# Mutating a minibinder against a bacterial SH3 domain-containing protein

The surface this binder covers, on an SH3 domain-containing protein from Enterobacterales, takes in several strands, the loops around them and part of a helix. It mixes aromatic and aliphatic side chains with polar groups and exposed backbone. The 78-residue binder meets it with two helices and the long loop between them.

Target sequence: MRLILFLSFLVSSFLSWGECSDINISAEQKQSLNSTAESNYIVKYKSRVYFYSAPDEMCRIKNIFIIKNDVVSIYAEYKGFSSVMFFRKNGDPVSGWIHSDSIEPIGTGVGPKE

Starting binder: SELLAAYQAELPRLKERFIYYRRFIRRADLEATAKLPGPVRAGDPSPPPSPELVEATREHPRYFREIVETREKIEALQ

In silico complex, binder last:
Amino acid sequence: MRLILFLSFLVSSFLSWGECSDINISAEQKQSLNSTAESNYIVKYKSRVYFYSAPDEMCRIKNIFIIKNDVVSIYAEYKGFSSVMFFRKNGDPVSGWIHSDSIEPIGTGVGPKE
Amino acid sequence: SELLAAYQAELPRLKERFIYYRRFIRRADLEATAKLPGPVRAGDPSPPPSPELVEATREHPRYFREIVETREKIEALQ
Repeated sequence: MRLILFLSFLVSSFLSWGECSDINISAEQKQSLNSTAESNYIVKYKSRVYFYSAPDEMCRIKNIFIIKNDVVSIYAEYKGFSSVMFFRKNGDPVSGWIHSDSIEPIGTGVGPKE
Repeated sequence: SELLAAYQAELPRLKERFIYYRRFIRRADLEATAKLPGPVRAGDPSPPPSPELVEATREHPRYFREIVETREKIEALQ
């Protein structure tokens, strides 16, 4: 067995792991599911907030975003990303990961009064 | 207790259904957005959903709620 052949095998195995689909599947096994049934959050960032197909910076979905004051439902968190669902006006969902820092809870008791 | 064991056994099934519907919605989103010429706001008008997507949209949050409720029952029995 040549060392070169062994290293080539290892490199191939590493490269196949980097796919965003595989990253998302791994995250689904490790994510922290939200503890409450209704967890609505509002987008606080002034710039576009993009969805990710996996909780990794490399996995940004280029063609769809939400903006400040859009409301999302949060289901899970992993590595600084929140797994969310956003409902369009026609009721269609958009599901994906977004940066957790881009959102805040709606109507929290720690914030301003209504 | 037998009730506790029943709830604990139910969690994996509920999580599997929850993940199934999330993946279904996410796949539909990826397919739809891949056809777009450039970035769009998610709130912009879109074509009507398929009946399967309507079902997934209803079922995904329902399974999530069942997971939360089942965990609450488990905690209450411990």

All structures and binding effects here come from computation, and none should be taken as an experimental result. Each round makes one mutation in the incumbent, the best design so far, and is judged against it.

## Round 1: P49E

P49E, in the binder's loop, ranks far worse. Proline rests against target D92, and glutamate keeps that contact but brings a negative charge close to another. Repulsion is a likely cause, perhaps along with the loss of proline's stiffness. The starting design remains the incumbent.

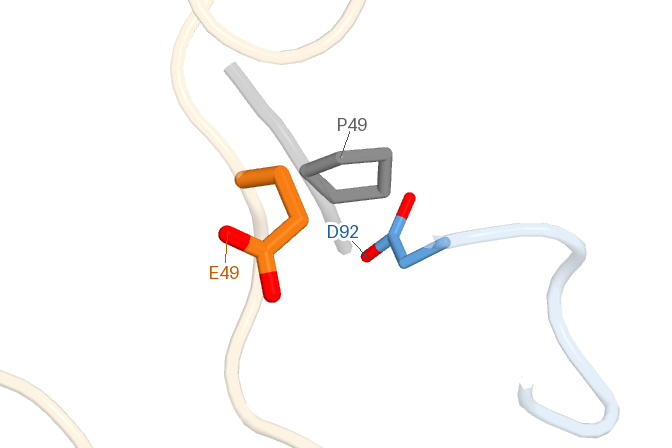
Binder P49E beside target D92, with the old side chain in gray, the new one in orange and target residues in blue. In every panel, a dashed line is a polar contact in that particular model; the discussion ignores those that don't recur across predictions.

## Round 2: L53E

Computed binding drops sharply with L53E in helix 2, and the mutation is discarded. Leucine only grazes target P93, while glutamate has no lasting contact. So small a change explains little. Leucine may help support the binder's own fold, which would fit the loss of hydrogen bonds from binder R26 to target N24 and S83.

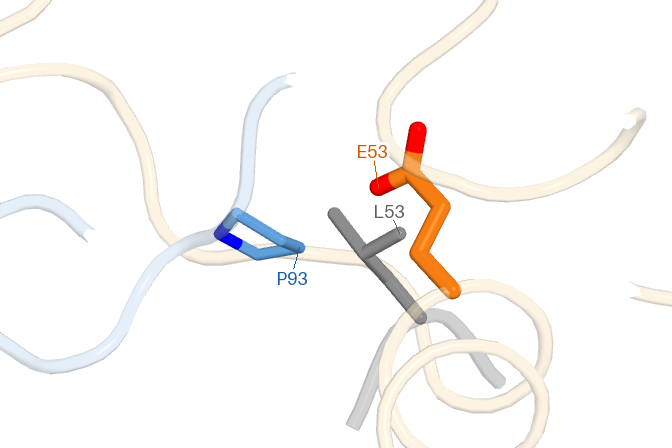
Binder L53E with target P93.

## Round 3: P39M

The loop mutation P39M is predicted to bind worse and is not kept. Methionine retains proline's contacts with target N63 and F65 and also reaches Y50, but binder T33 loses touch with target I64. A small shift in how the binder sits may offset the added contact, though the cause is unclear.

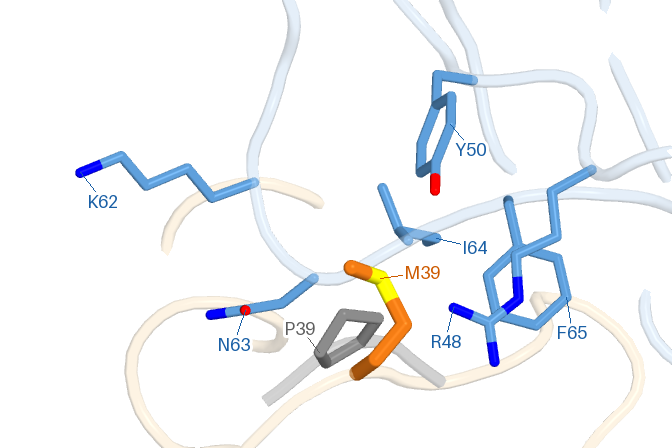
Binder P39M with target Y50, N63, F65 and nearby residues.

## Round 4: D29M

D29M, in helix 1, ranks better and becomes the incumbent. Aspartate lies against target V94 and hydrogen-bonds to the backbone of S95. Methionine gives up that bond and touches both V94 and I64, so a nonpolar side chain plausibly suits this greasy patch better than a charge does. The gain comes even though binder R26 loses its hydrogen bonds to target S83 and S95.

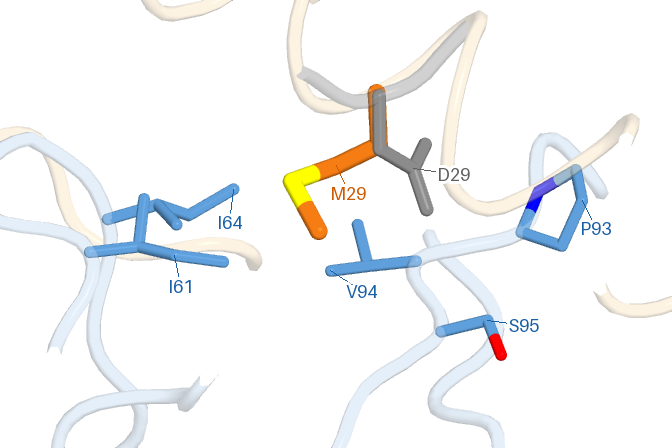
Binder D29M among target I61, I64, P93, V94 and S95.

## Round 5: R23K

With R23K in helix 1, computed binding goes down, so arginine stays. It lies along target E28 and forms a salt bridge with it, whereas lysine hardly reaches that residue. Both are positive, which suggests that arginine's length and broad guanidinium group matter beyond the charge itself.

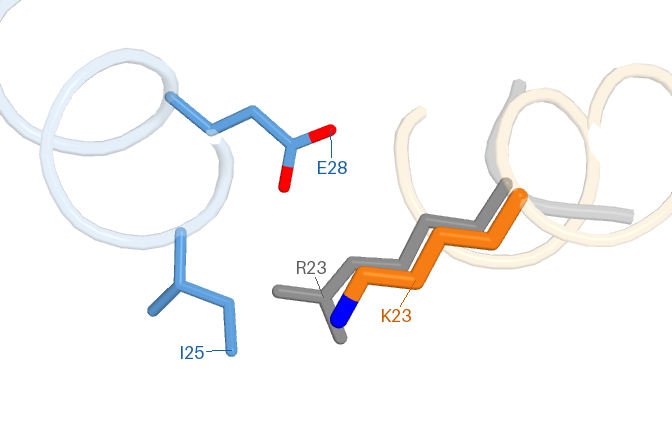
Binder R23K with I25 and E28 of the target.

## Round 6: F18L

F18L, also in helix 1, leaves the ranking about the same. Phenylalanine sits against target Y75, and leucine trades this for a faint touch on target L33. The aromatic contact seems to contribute little. With no gain, the incumbent keeps F18.

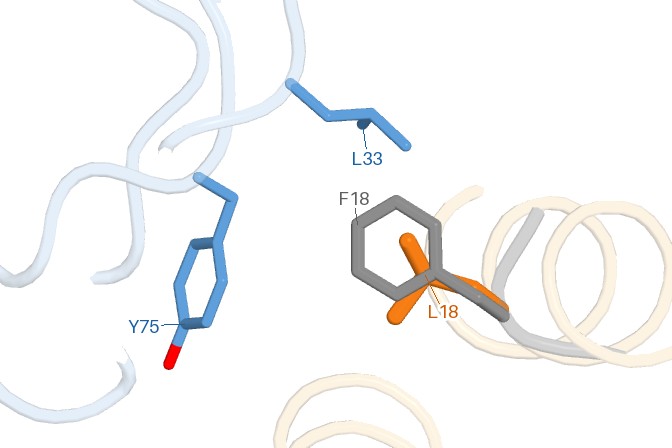
Binder F18L near target L33 and Y75.

## Round 7: A42K

Predicted binding is far worse for A42K in the loop, and it is rejected. Alanine tucks against target I64 and F86, while its backbone hydrogen-bonds to the F65 backbone and to R88. Lysine holds none of these contacts, and the backbone bonds from binder T33 to target N63 and binder V40 to target F65 also go. A long, charged side chain probably cannot fit here and forces the loop away.

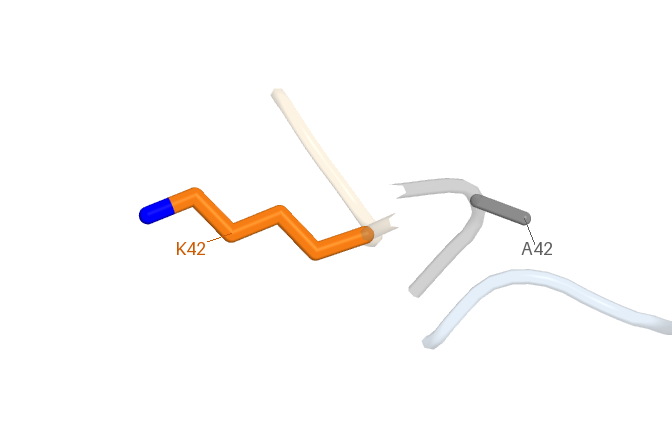
Binder A42K, with the old binder laid onto the new pose and no target residue close enough to draw.

## Round 8: I25R

I25R, in helix 1, ranks far below the incumbent and is dropped. Isoleucine covers target P93 and S95. Arginine stays on P93 and hydrogen-bonds to its backbone, but binder M29 loses its contact with target I64. The new bond apparently does not make up for placing a charge where a compact hydrophobic group fits.

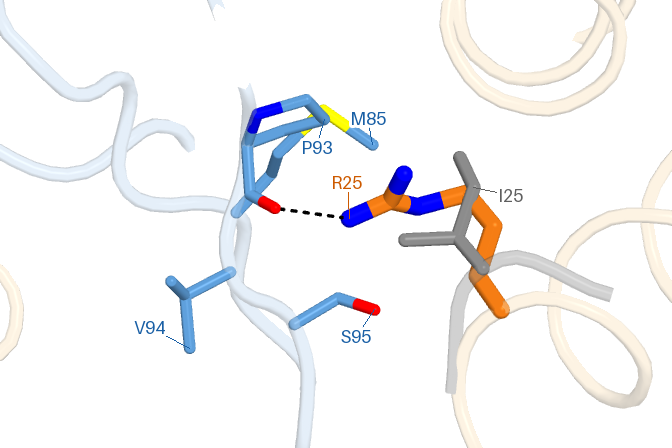
Binder I25R with target M85, P93, V94 and S95.

## Round 9: F64L

In helix 2, F64L lowers computed binding and is not carried forward. Phenylalanine spans target N34, A37 and Y75, while leucine reaches only A37 and Y75. Nearby, binder R65 loses target A37 and binder V68 loses target T36. The smaller side chain probably fills this site less well than the ring.

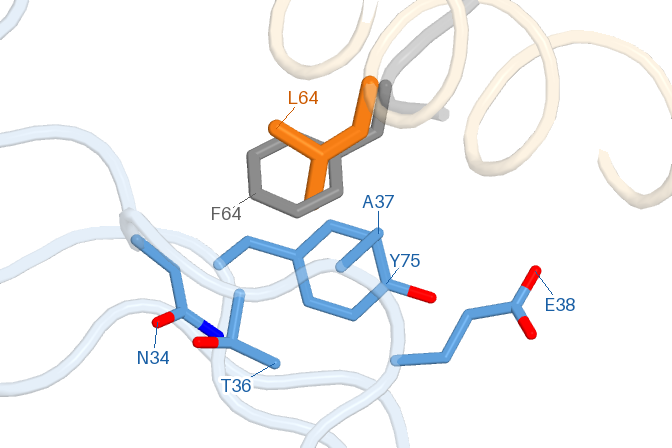
Binder F64L with target N34, T36, A37 and Y75.

## Round 10: F64Y

F64Y, at the same position, is predicted to bind far worse. Tyrosine keeps target A37 and Y75, touches T36 and hydrogen-bonds to the backbone of N34 and T36. However, binder K15 loses target L33 and binder V68 loses target S35. Making room for the hydroxyl may disturb the fit against this target loop. Taken with leucine, this points to a site closely matched to phenylalanine, which stays.

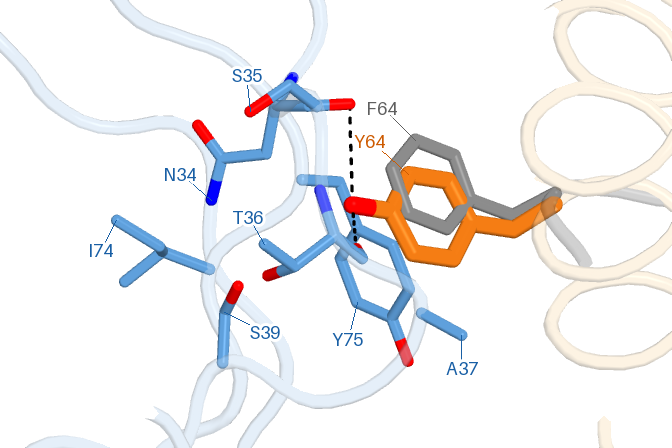
Binder F64Y with target N34, S35, T36, A37 and Y75.

## Round 11: S46P

The design with S46P in its loop ranks far worse and is set aside. Serine hydrogen-bonds to target R88 and N90. Proline touches R88 and D92 but has neither a hydroxyl nor a backbone NH, and both bonds vanish. That loss, or strain in the loop, probably outweighs the return of binder R26's bonds to target S83 and S95.

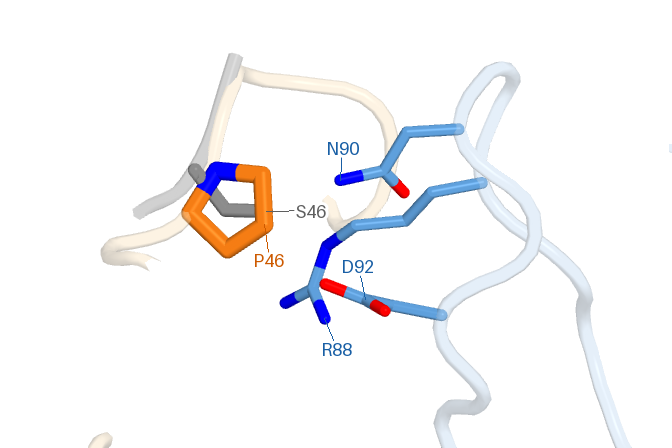
Binder S46P with target R88, N90 and D92.

## Round 12: R41H

Computed binding goes up with the loop mutation R41H, which joins D29M in the new incumbent. Arginine lies over target F65 and I67 and forms a salt bridge with D70. Histidine keeps F65 and I67, adds I66 and engages D70 through a hydrogen bond. Its compact ring may sit more snugly on these nonpolar residues while still satisfying the carboxylate. Binder R26 also regains its bonds to target S83 and S95, although their return in round 11 brought no improvement.

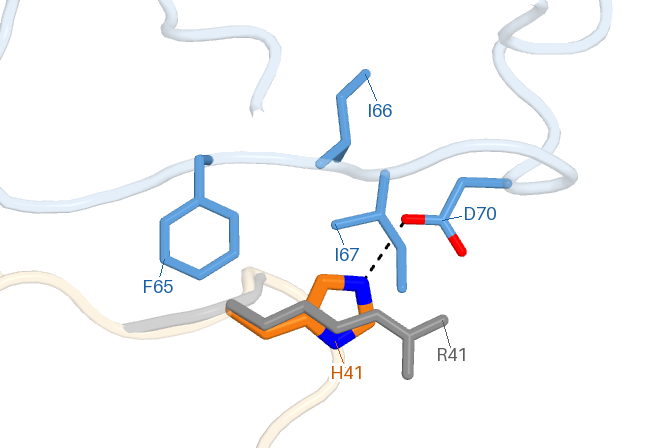
Binder R41H with target F65, I66, I67 and D70.

## Round 13: P39E

P39E, in the loop, is predicted to bind about as well as the incumbent, which keeps proline. Glutamate preserves the contacts with target N63 and F65 and adds a salt bridge to R48 and a hydrogen bond to Y50. The cost of stripping water from these groups may cancel the benefit, as may binder M29's lost contact with target I64.

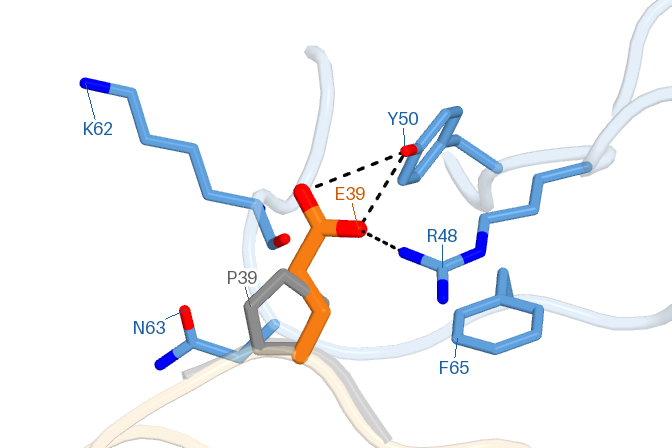
Binder P39E with target R48, Y50, N63 and F65.

## Round 14: V68T

V68T, in helix 2, ranks worse, so valine is retained. Valine touches target S35, T36 and A37. Threonine has nearly the same shape but loses S35, and its hydroxyl gains no hydrogen bond to the target. A nonpolar surface seems preferable here, though binder R26 also loses its bonds to target S83 and S95.

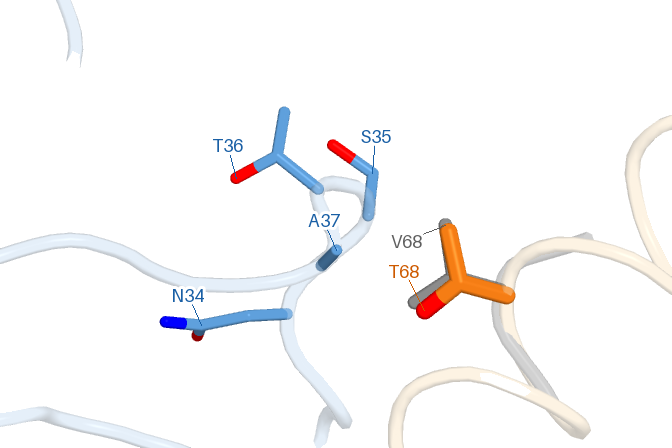
Binder V68T with target N34, S35, T36 and A37.

## Round 15: H60W

Computed binding falls a long way with H60W in helix 2, and the incumbent stands. Histidine sits against target Y75 and M85. Tryptophan leaves Y75 for M85 and F87, and binder I25 loses its own contact with target M85. The larger ring system probably crowds a patch that the two helices share.

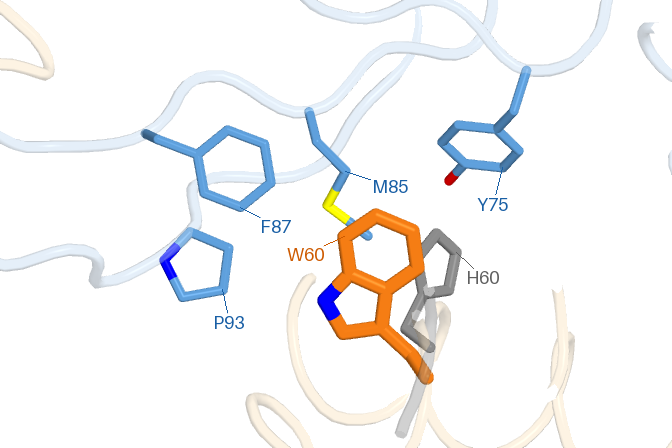
Binder H60W with target Y75, M85, F87 and P93.

## Round 16: P39V

P39V makes no real difference to the ranking and is not adopted. Valine touches target N63 and F65 from the loop just as proline does. The proline ring therefore seems dispensable, and neither methionine nor glutamate shows any net benefit from reaching further.

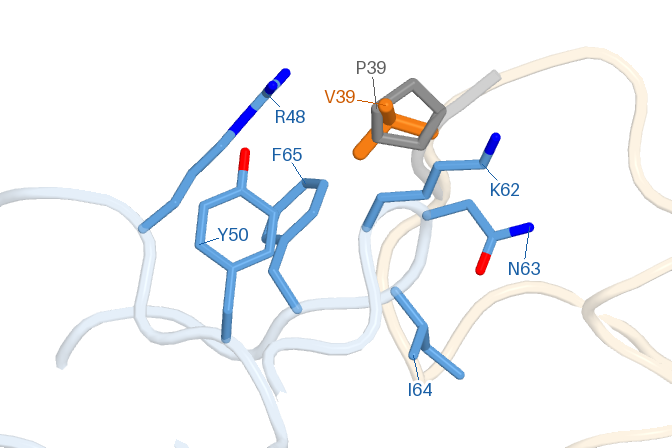
Binder P39V with target Y50, N63, F65 and nearby residues.

## Round 17: I25E

I25E, in helix 1, is predicted to bind far worse and is rejected. In this incumbent, isoleucine rests on target M85 and P93. Glutamate only brushes M85 and S95, and binder R26 loses its bond to the backbone of target G96. Since both charges fare badly at this position, the site appears to need hydrophobic contact.

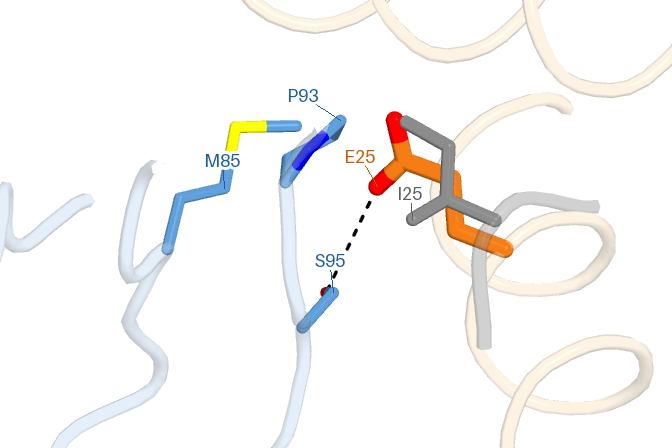
Binder I25E with target M85, P93 and S95.

## The final design

The best design carries D29M and R41H. It ranks far better than the start, and its interface is predicted with confidence.

Final binder: SELLAAYQAELPRLKERFIYYRRFIRRAMLEATAKLPGPVHAGDPSPPPSPELVEATREHPRYFREIVETREKIEALQ

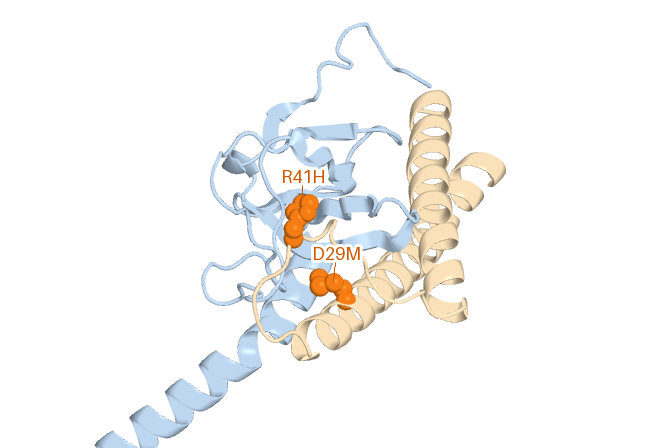
The final complex, with the target in pale blue, the binder in pale orange and the D29M and R41H side chains as orange spheres.

## What this target wants from a binder

On helix 1, the predictions favor nonpolar side chains: isoleucine at 25 against target M85 and P93, and methionine at 29 against target I64 and V94. Arginine is preferred to lysine at 23, facing target E28. Binder R22 and R26 add polar contacts but are untested, while position 18 tolerates leucine.

In the loop, the predictions favor alanine at 42, where the backbone lies close enough to pair with target F65. They also favor histidine at 41 beside target F65 to I67 and D70, serine at 46 by target R88, and proline at 49 by target D92. Position 39 accepts proline, valine or glutamate, but methionine ranks lower.

On helix 2, the favored side chains are histidine at 60 against target Y75 and M85, phenylalanine at 64 against target N34, A37 and Y75, and valine at 68 along target S35 to A37. Leucine is preferred to glutamate at 53, despite having little contact with the target.

The predictions argue against charge at 25, a long charged side chain at 42, an acid beside target D92, proline at 46, extra bulk at 60 and hydroxyls at 64 or 68. Here, a close fit appears to count for more than added hydrogen bonds or salt bridges.